# Fitting a Minibinder to a Phage Tail Protein

A phenylalanine on one strand of a phage tail protein marks the binding site studied here. Beside it runs a helix bearing leucines, with acidic residues toward one end and basic residues toward the other.

Target sequence: MAVTFTNNWKNILDKLESVLEGEFKGALPVYKGSEIPKGVSQAIRLFPLGSIIKEHQDILSETREYSIGVEFVFKEINLTETALDHILRYVSRIQLLIRKNSTMTLADSTNAWNGRIETEEFSTDEESGANTTSWEFKCSHAYIVT

Starting binder, 88 residues: SRYESLMKRLRFLIKFLDEFGDEIEDKLSDDVTNEEDFEEVAEEFKEILLEEVEKSGEGFSDKEIEDVLDDLVKVLRHLWEMIKEERQ

Modelled complex:
Amino acid sequence: MAVTFTNNWKNILDKLESVLEGEFKGALPVYKGSEIPKGVSQAIRLFPLGSIIKEHQDILSETREYSIGVEFVFKEINLTETALDHILRYVSRIQLLIRKNSTMTLADSTNAWNGRIETEEFSTDEESGANTTSWEFKCSHAYIVT
Amino acid sequence: SRYESLMKRLRFLIKFLDEFGDEIEDKLSDDVTNEEDFEEVAEEFKEILLEEVEKSGEGFSDKEIEDVLDDLVKVLRHLWEMIKEERQ
């Protein structure tokens, strides 16, 4: 019997990207990496944070919990009431969208479940004008040794 | 300053939405079918927000309280619109 390994990270990140792009289309491009291009005024960044084993279901399977960083970046040097409204509108919609997609069907037809937002942080950089809201997204997925 | 007031309101609401997001989604999805329902749910969350402001000890002025309550209602309305669009 051959042991195979599934790239759950890619499948989960790709699906989360698809969910976000499906809602926001071109308004919020999604980058899986460290930097947003200079000409982009707002975007989402996705990046893996880690995974842990939550539960062994039997000798051939386990449940893993995956943690993914989600950042909403809005570049605006001069925060105004309009900028505040804009940030809150996008932040609240991202949170709701993620909560409504707590179960995600991945490209290999398996499911990631119990998707949720934990830890939240907001920061701003006056020099670049970057206003960043960051979340830790967590979900569960089965890992089966075959 | 104005910048400091905007940042205080923004940071507070982002944290509020994170802490109460599940309750907000549940109430807007289950209990709101019309504008009167929305107004009742909005009043409930405004009361919760005021309790959280008091607990925080951040010292919101009367103006800042008025503003953050208005911000909250705007956010709740955006979320309700999103929920309604999903049902189409």

The binder's first helix lies against target L84, L88 and F122, while its third meets target D85 and the stretch from L88 to K100. Every structure and binding outcome below comes from computation, and none from measurement. Each mutant is built on and compared with the current lead, initially the starting binder.

## 1. H78D

Binder H78, in helix 3, rests against target R89. The predicted affinity conferred by H78D exceeds that of the starting binder, and this mutant becomes the current lead. The aspartate keeps the R89 contact and forms a salt bridge with target R93. A compact polar side chain probably suits the space beside these arginines.

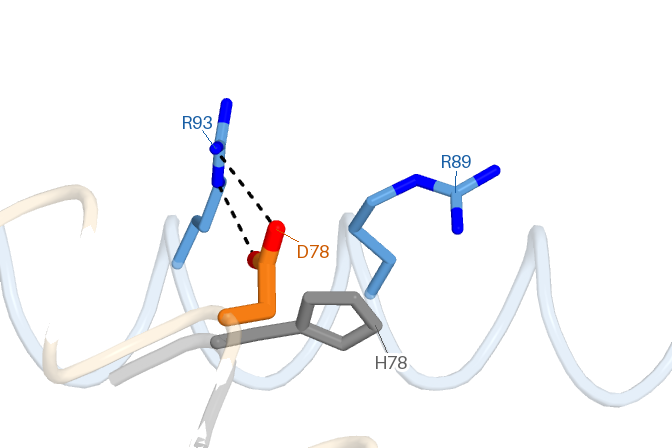
H78D beside target R89 and R93, with the old side chain gray, the new one orange and target residues blue. Dashes in these pictures mark polar contacts in a single prediction; the description keeps to bonds found in a majority of the models.

## 2. I14Q

Binder I14, in helix 1, lies against target E120 and F122. Modelled binding under I14Q is severely impaired, and isoleucine stays. Glutamine hydrogen-bonds to target T133 and still touches F122, but leaves E120. The new bond probably cannot repay the cost of placing an amide in largely nonpolar surroundings.

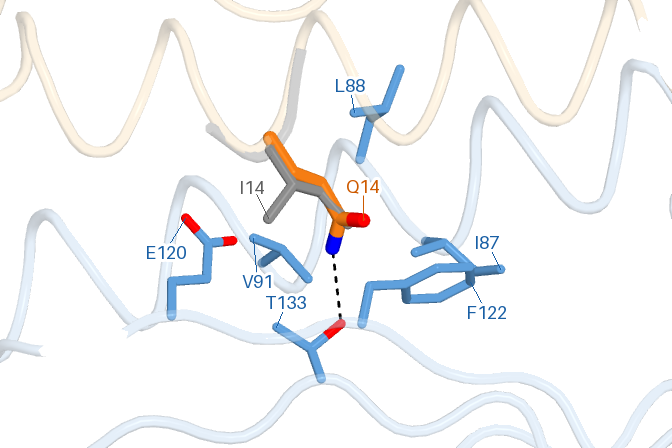
I14Q among target I87, L88, V91, E120, F122 and T133.

## 3. D78N

D78N removes the charge from binder D78, which touches target R89 and pairs with R93. Predicted binding holds steady, and the current lead keeps aspartate. Asparagine retains the R89 contact and makes a backbone-mediated hydrogen bond with R93, suggesting that a small polar residue can serve here without a salt bridge.

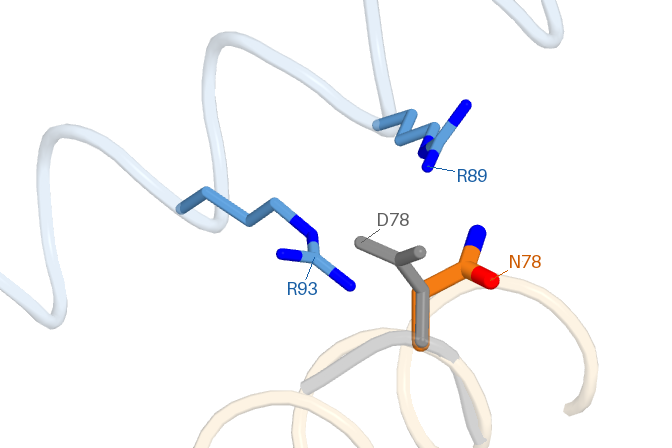
D78N with target R89 and R93.

## 4. D78Y

D78Y replaces the same arginine-facing aspartate with an aromatic residue. Should it be adopted, the target is expected to be held more weakly, so it is set aside. Tyrosine touches target R89 and hydrogen-bonds to target D85, but loses R93, and binder K74 loses its salt bridge to D85. Since histidine also trails aspartate, rings may fit this position poorly.

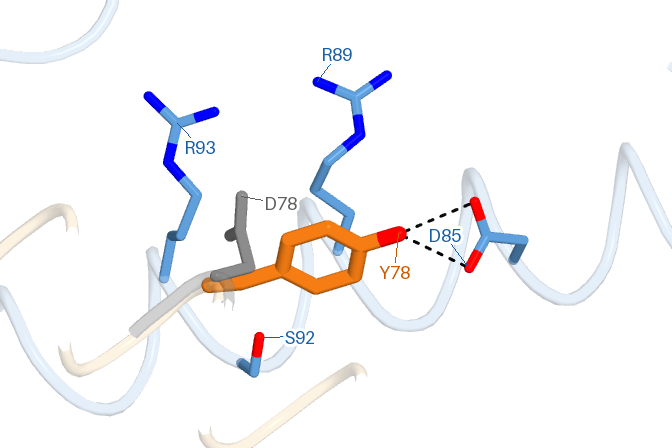
D78Y with target D85, R89, S92 and R93.

## 5. L13Y and L79F

Binder L13, in helix 1, touches target L88; binder L79, in helix 3, meets target S92, R93 and L96. The computed affinity conferred by L13Y with L79F falls far below that of the current lead, and neither is kept. Y13 still meets L88, but F79 leaves R93, and binder M82 and I83 lose target E23 and L96, respectively. The rings may crowd the interface, though neither can be blamed alone.

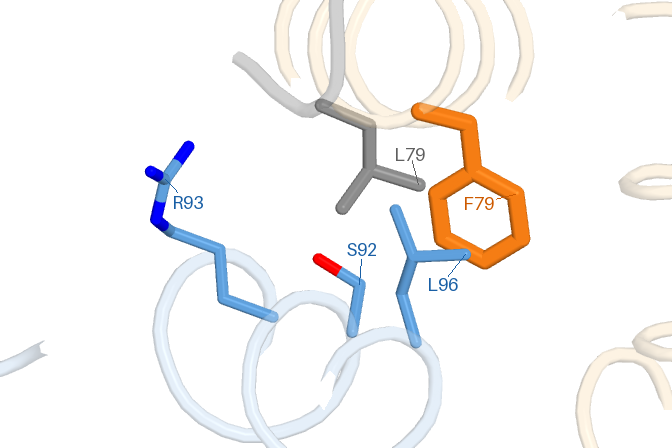
L79F with target S92, R93 and L96.

## 6. D71L and L79Q

Binder D71, in helix 3, sits near the like charges of target E81 and D85, while binder L79 touches target S92, R93 and L96. Predicted binding under D71L with L79Q is impaired, and both are dropped.

L71 settles against target L84, D85 and L88, and Q79 hydrogen-bonds to the S92 backbone. However, binder Y3 and M7 lose target L79, and binder D78 loses its salt bridge to R93. These losses may outweigh the gains, but the two mutations' effects are not separated.

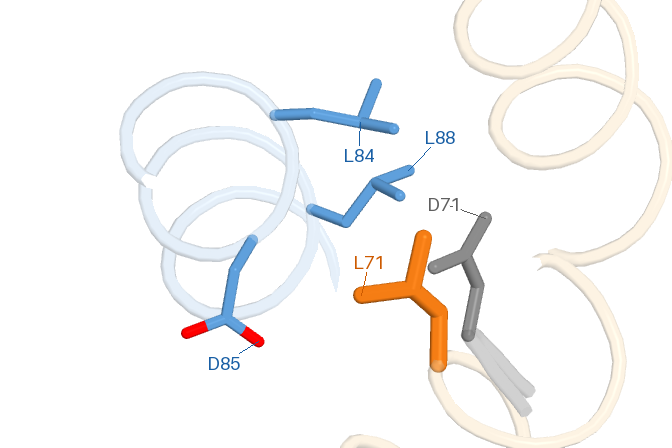
D71L with target L84, D85 and L88.

## 7. L79N

L79N alone puts a small amide in place of the binder leucine touching target S92, R93 and L96. Computed binding stays about level, and leucine is retained. Asparagine keeps only the L96 contact, so the others appear dispensable.

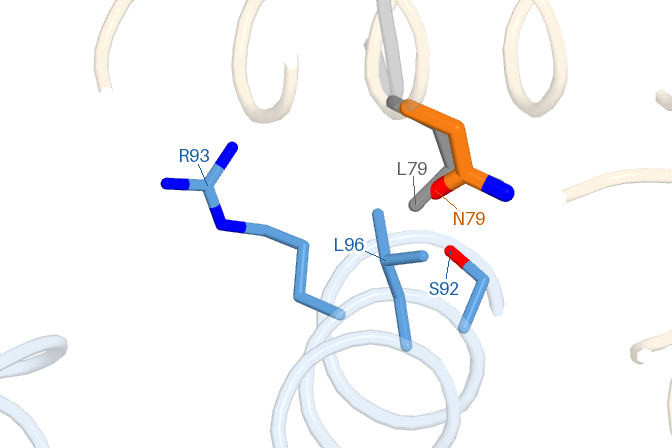
L79N with target S92, R93 and L96.

## 8. D62E

Binder D62, in helix 3, has no lasting contact with the target. Should D62E be adopted, the target is predicted to be held about equally tightly, so the current lead stands. Glutamate preserves the charge and likewise finds no partner, which probably explains the result.

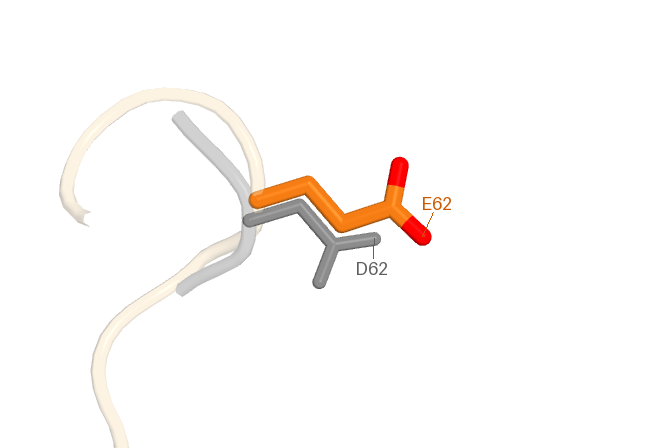
D62E, with no target residue near enough to be drawn.

## 9. R2E

R2E reverses the charge of binder R2, a helix 1 residue without a regular target partner. Its predicted affinity roughly equals that of the current lead, and it is not kept. Glutamate also stays free of the target. Binder D78 loses its packing against target R93, apparently at little cost.

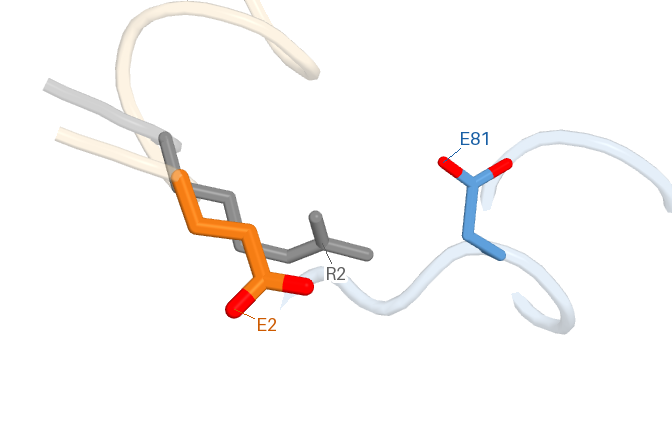
R2E with target E81.

## 10. Y3Q and E25D

In helix 1, binder Y3 touches target L79, and binder E25 lies against target L96 and K100. Modelled binding under Y3Q with E25D is improved, and both enter the current lead.

Q3 keeps its packing and adds a hydrogen bond to the backbone of target L79. D25 keeps its neighbors and forms a salt bridge with K100, which also gains a hydrogen bond from binder S29 while parting from binder E86. Better polar pairing at either end of the helix could explain the gain.

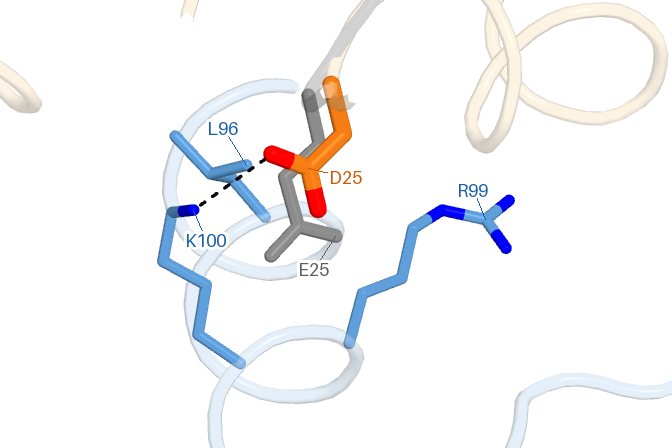
E25D with target L96, R99 and K100.

## 11. E85I

Binder E85, in helix 3, does not consistently reach the target. With E85I, predicted binding holds steady, and glutamate stays. Isoleucine makes no persistent contact either, so its nonpolar surface presumably goes unused.

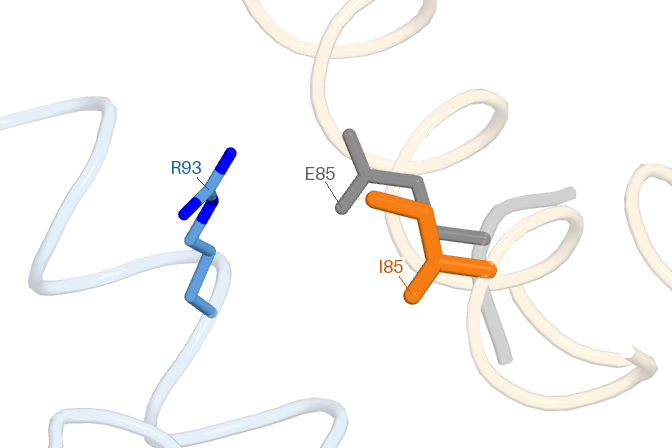
E85I with target R93.

## 12. L79K

L79K brings a positive charge to the binder position facing target S92, R93 and L96. Were it adopted, the expected grip on the target would be much the same, and the current lead is unchanged.

Lysine touches S92 and L96 and hydrogen-bonds to the S92 backbone, but approaches the like charge of target R99. Binder D25 switches its salt bridge from target K100 to R99. These changes may offset one another.

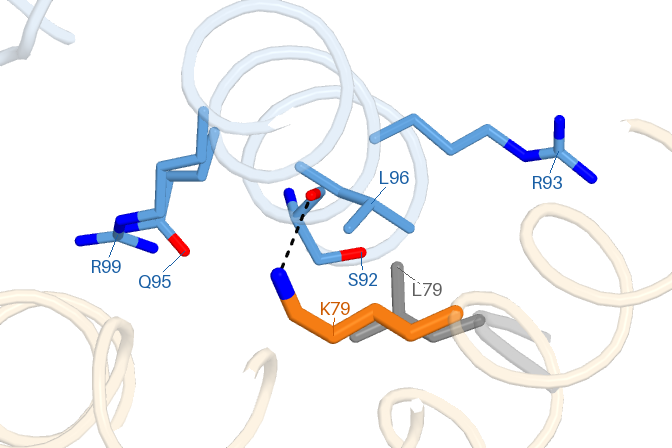
L79K with target S92, R93, Q95, L96 and R99.

## 13. R11Y

Binder R11, in helix 1, leans on target F122. The computed affinity conferred by R11Y is close to that of the current lead, so arginine remains. Tyrosine also leans on F122, suggesting that either side chain supplies adequate packing.

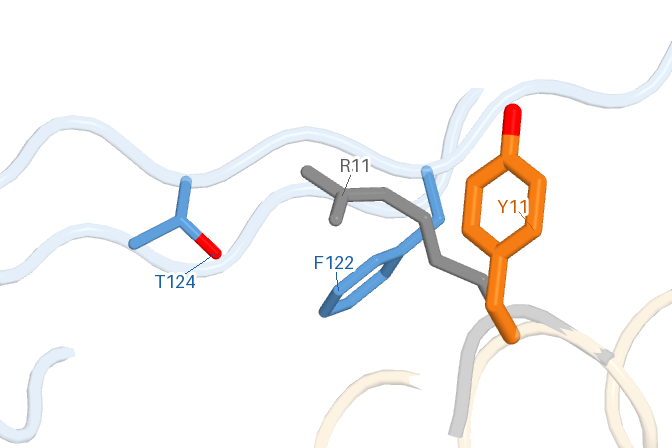
R11Y with target F122 and T124.

## 14. D22N and E86Q

Binder D22, in helix 1, forms a salt bridge with target R99, while binder E86, in helix 3, grazes target K100. Predicted binding under D22N with E86Q is preserved, and neither is carried forward. N22 hydrogen-bonds to R99, Q86 brushes target E23, L97 and K100, and binder D18 loses its backbone-mediated bond with R99. The new hydrogen bond may stand in for the salt bridge.

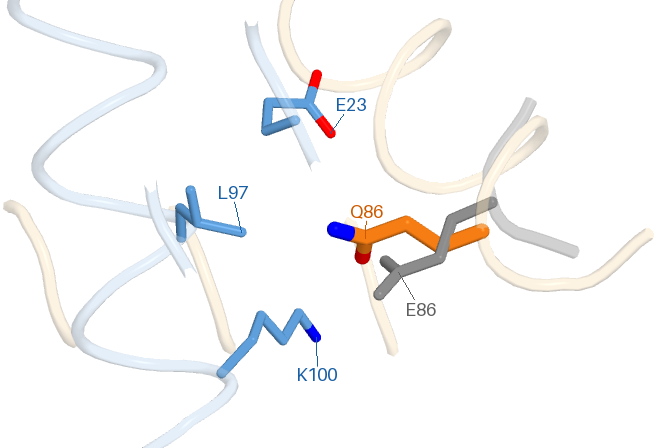
E86Q with target E23, L97 and K100.

## 15. I14Y

I14Y enlarges the binder residue lying against target E120 and F122. Predicted binding deteriorates sharply versus the current lead, and the mutation is rejected.

Tyrosine keeps those partners, reaches target L88 and V91, and hydrogen-bonds to target T133. Meanwhile binder R9, R11 and D18 lose their packing against target L84, F122 and E120, respectively. Both glutamine and tyrosine bond to T133 yet fare poorly, so this site probably prefers a compact, nonpolar residue.

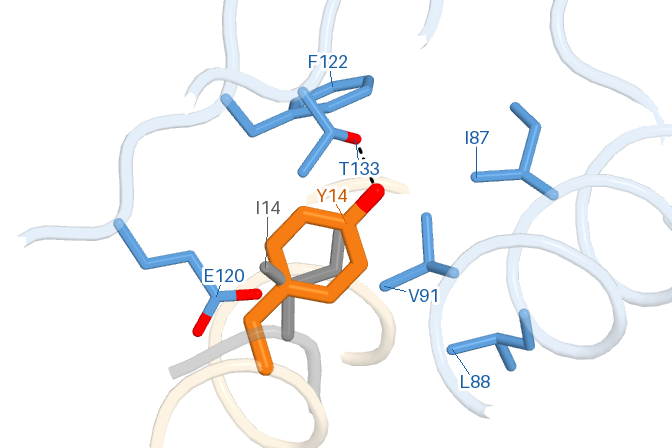
I14Y among target I87, L88, V91, E120, F122 and T133.

## 16. D18F

Binder D18, in helix 1, makes a backbone-mediated hydrogen bond with target R99 and lies against the similarly charged target E120. With D18F adopted, the target is predicted to be held more tightly, and this mutant becomes the current lead.

Phenylalanine retains the R99 bond and spreads along the target strand from I117 to E120. Binder L17 also gains a backbone-mediated hydrogen bond with target Q95. Relief of charge repulsion and broader packing probably both contribute.

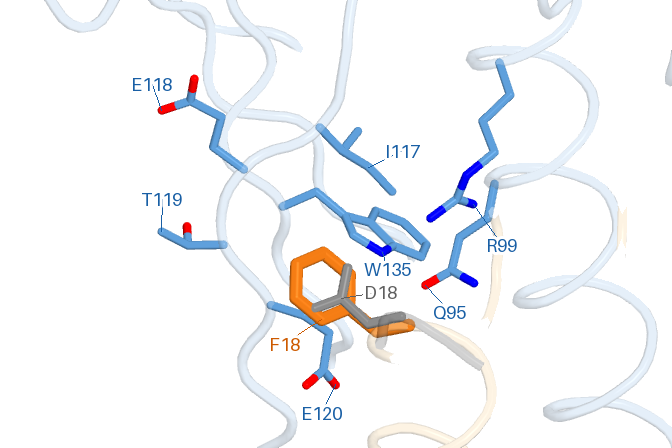
D18F with target Q95, R99, I117 through E120, and W135.

## 17. R11T

Binder R11 now both touches target F122 and hydrogen-bonds to its backbone. The modelled affinity conferred by R11T about equals that of the current lead, which stands. Threonine keeps the packing without the bond, while binder F18 trades target I117 and E118 for E121 and F122. As with tyrosine, simple contact with F122 seems sufficient.

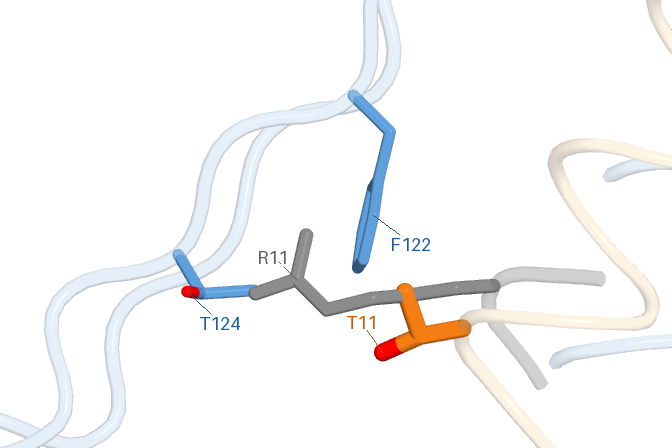
R11T with target F122 and T124.

## 18. R2F and G21Q

In helix 1, binder R2 and G21 only skim target E81 and R99, respectively. Computed binding under R2F with G21Q is preserved, and neither is taken up. F2 grazes target L79 and E81, and Q21 meets target I117, but binder Q3 and L10 lose their packing against target L79. Gains and losses may cancel.

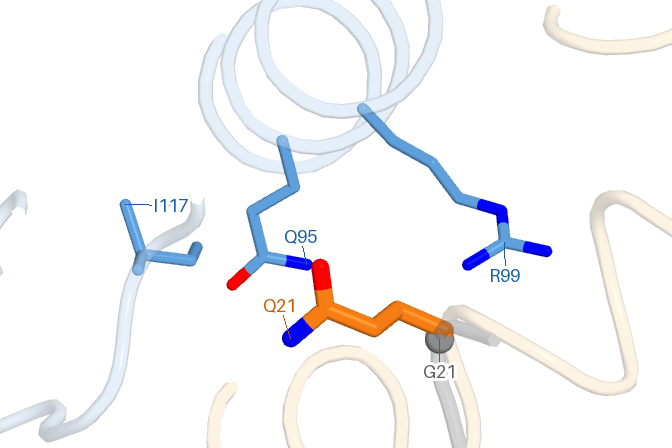
G21Q with target Q95, R99 and I117.

## The resulting design

The best design is mutant 16, which carries Y3Q, D18F, E25D and H78D. It is predicted to bind far better than the starting binder, and its interface is modelled with confidence.

Final sequence: SRQESLMKRLRFLIKFLFEFGDEIDDKLSDDVTNEEDFEEVAEEFKEILLEEVEKSGEGFSDKEIEDVLDDLVKVLRDLWEMIKEERQ

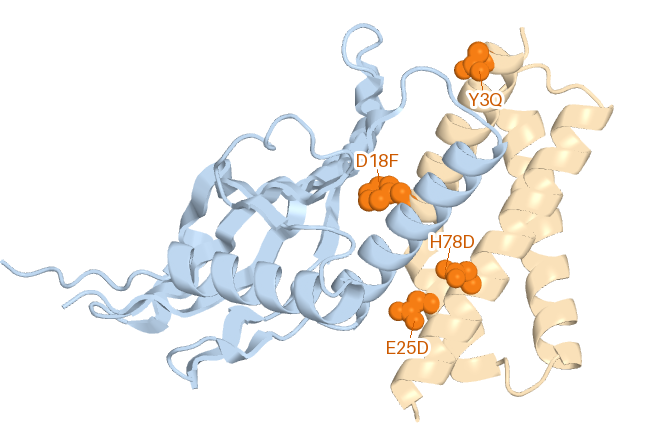
The whole final complex, with the target pale blue, the binder pale orange and the side chains that differ from the start as orange spheres.

## What this target wants

The predictions favor a nonpolar face on binder helix 1, where L6, M7, L10, L13 and I14 cover the target surface around L79, L84, L88 and F122. Binder position 14 is sensitive and favors isoleucine, while position 18 favors phenylalanine against the target strand. In helix 3, binder V75, L79, M82 and I83 continue the packing toward target L96, although position 79 also tolerates asparagine or lysine.

Around this core, the predictions favor short polar residues: aspartate or asparagine at binder position 78, facing target R89 and R93, and binder D25 near target K100, tested only together with Q3. Binder positions 2, 11, 62 and 85 tolerate the replacements tried.

The predictions argue against glutamine or tyrosine at binder position 14, an acid at 18 beside target E120, a ring at 78, and the pairs L13Y with L79F and D71L with L79Q. A new hydrogen bond is no assurance of better predicted binding, especially when existing contacts are lost to make it.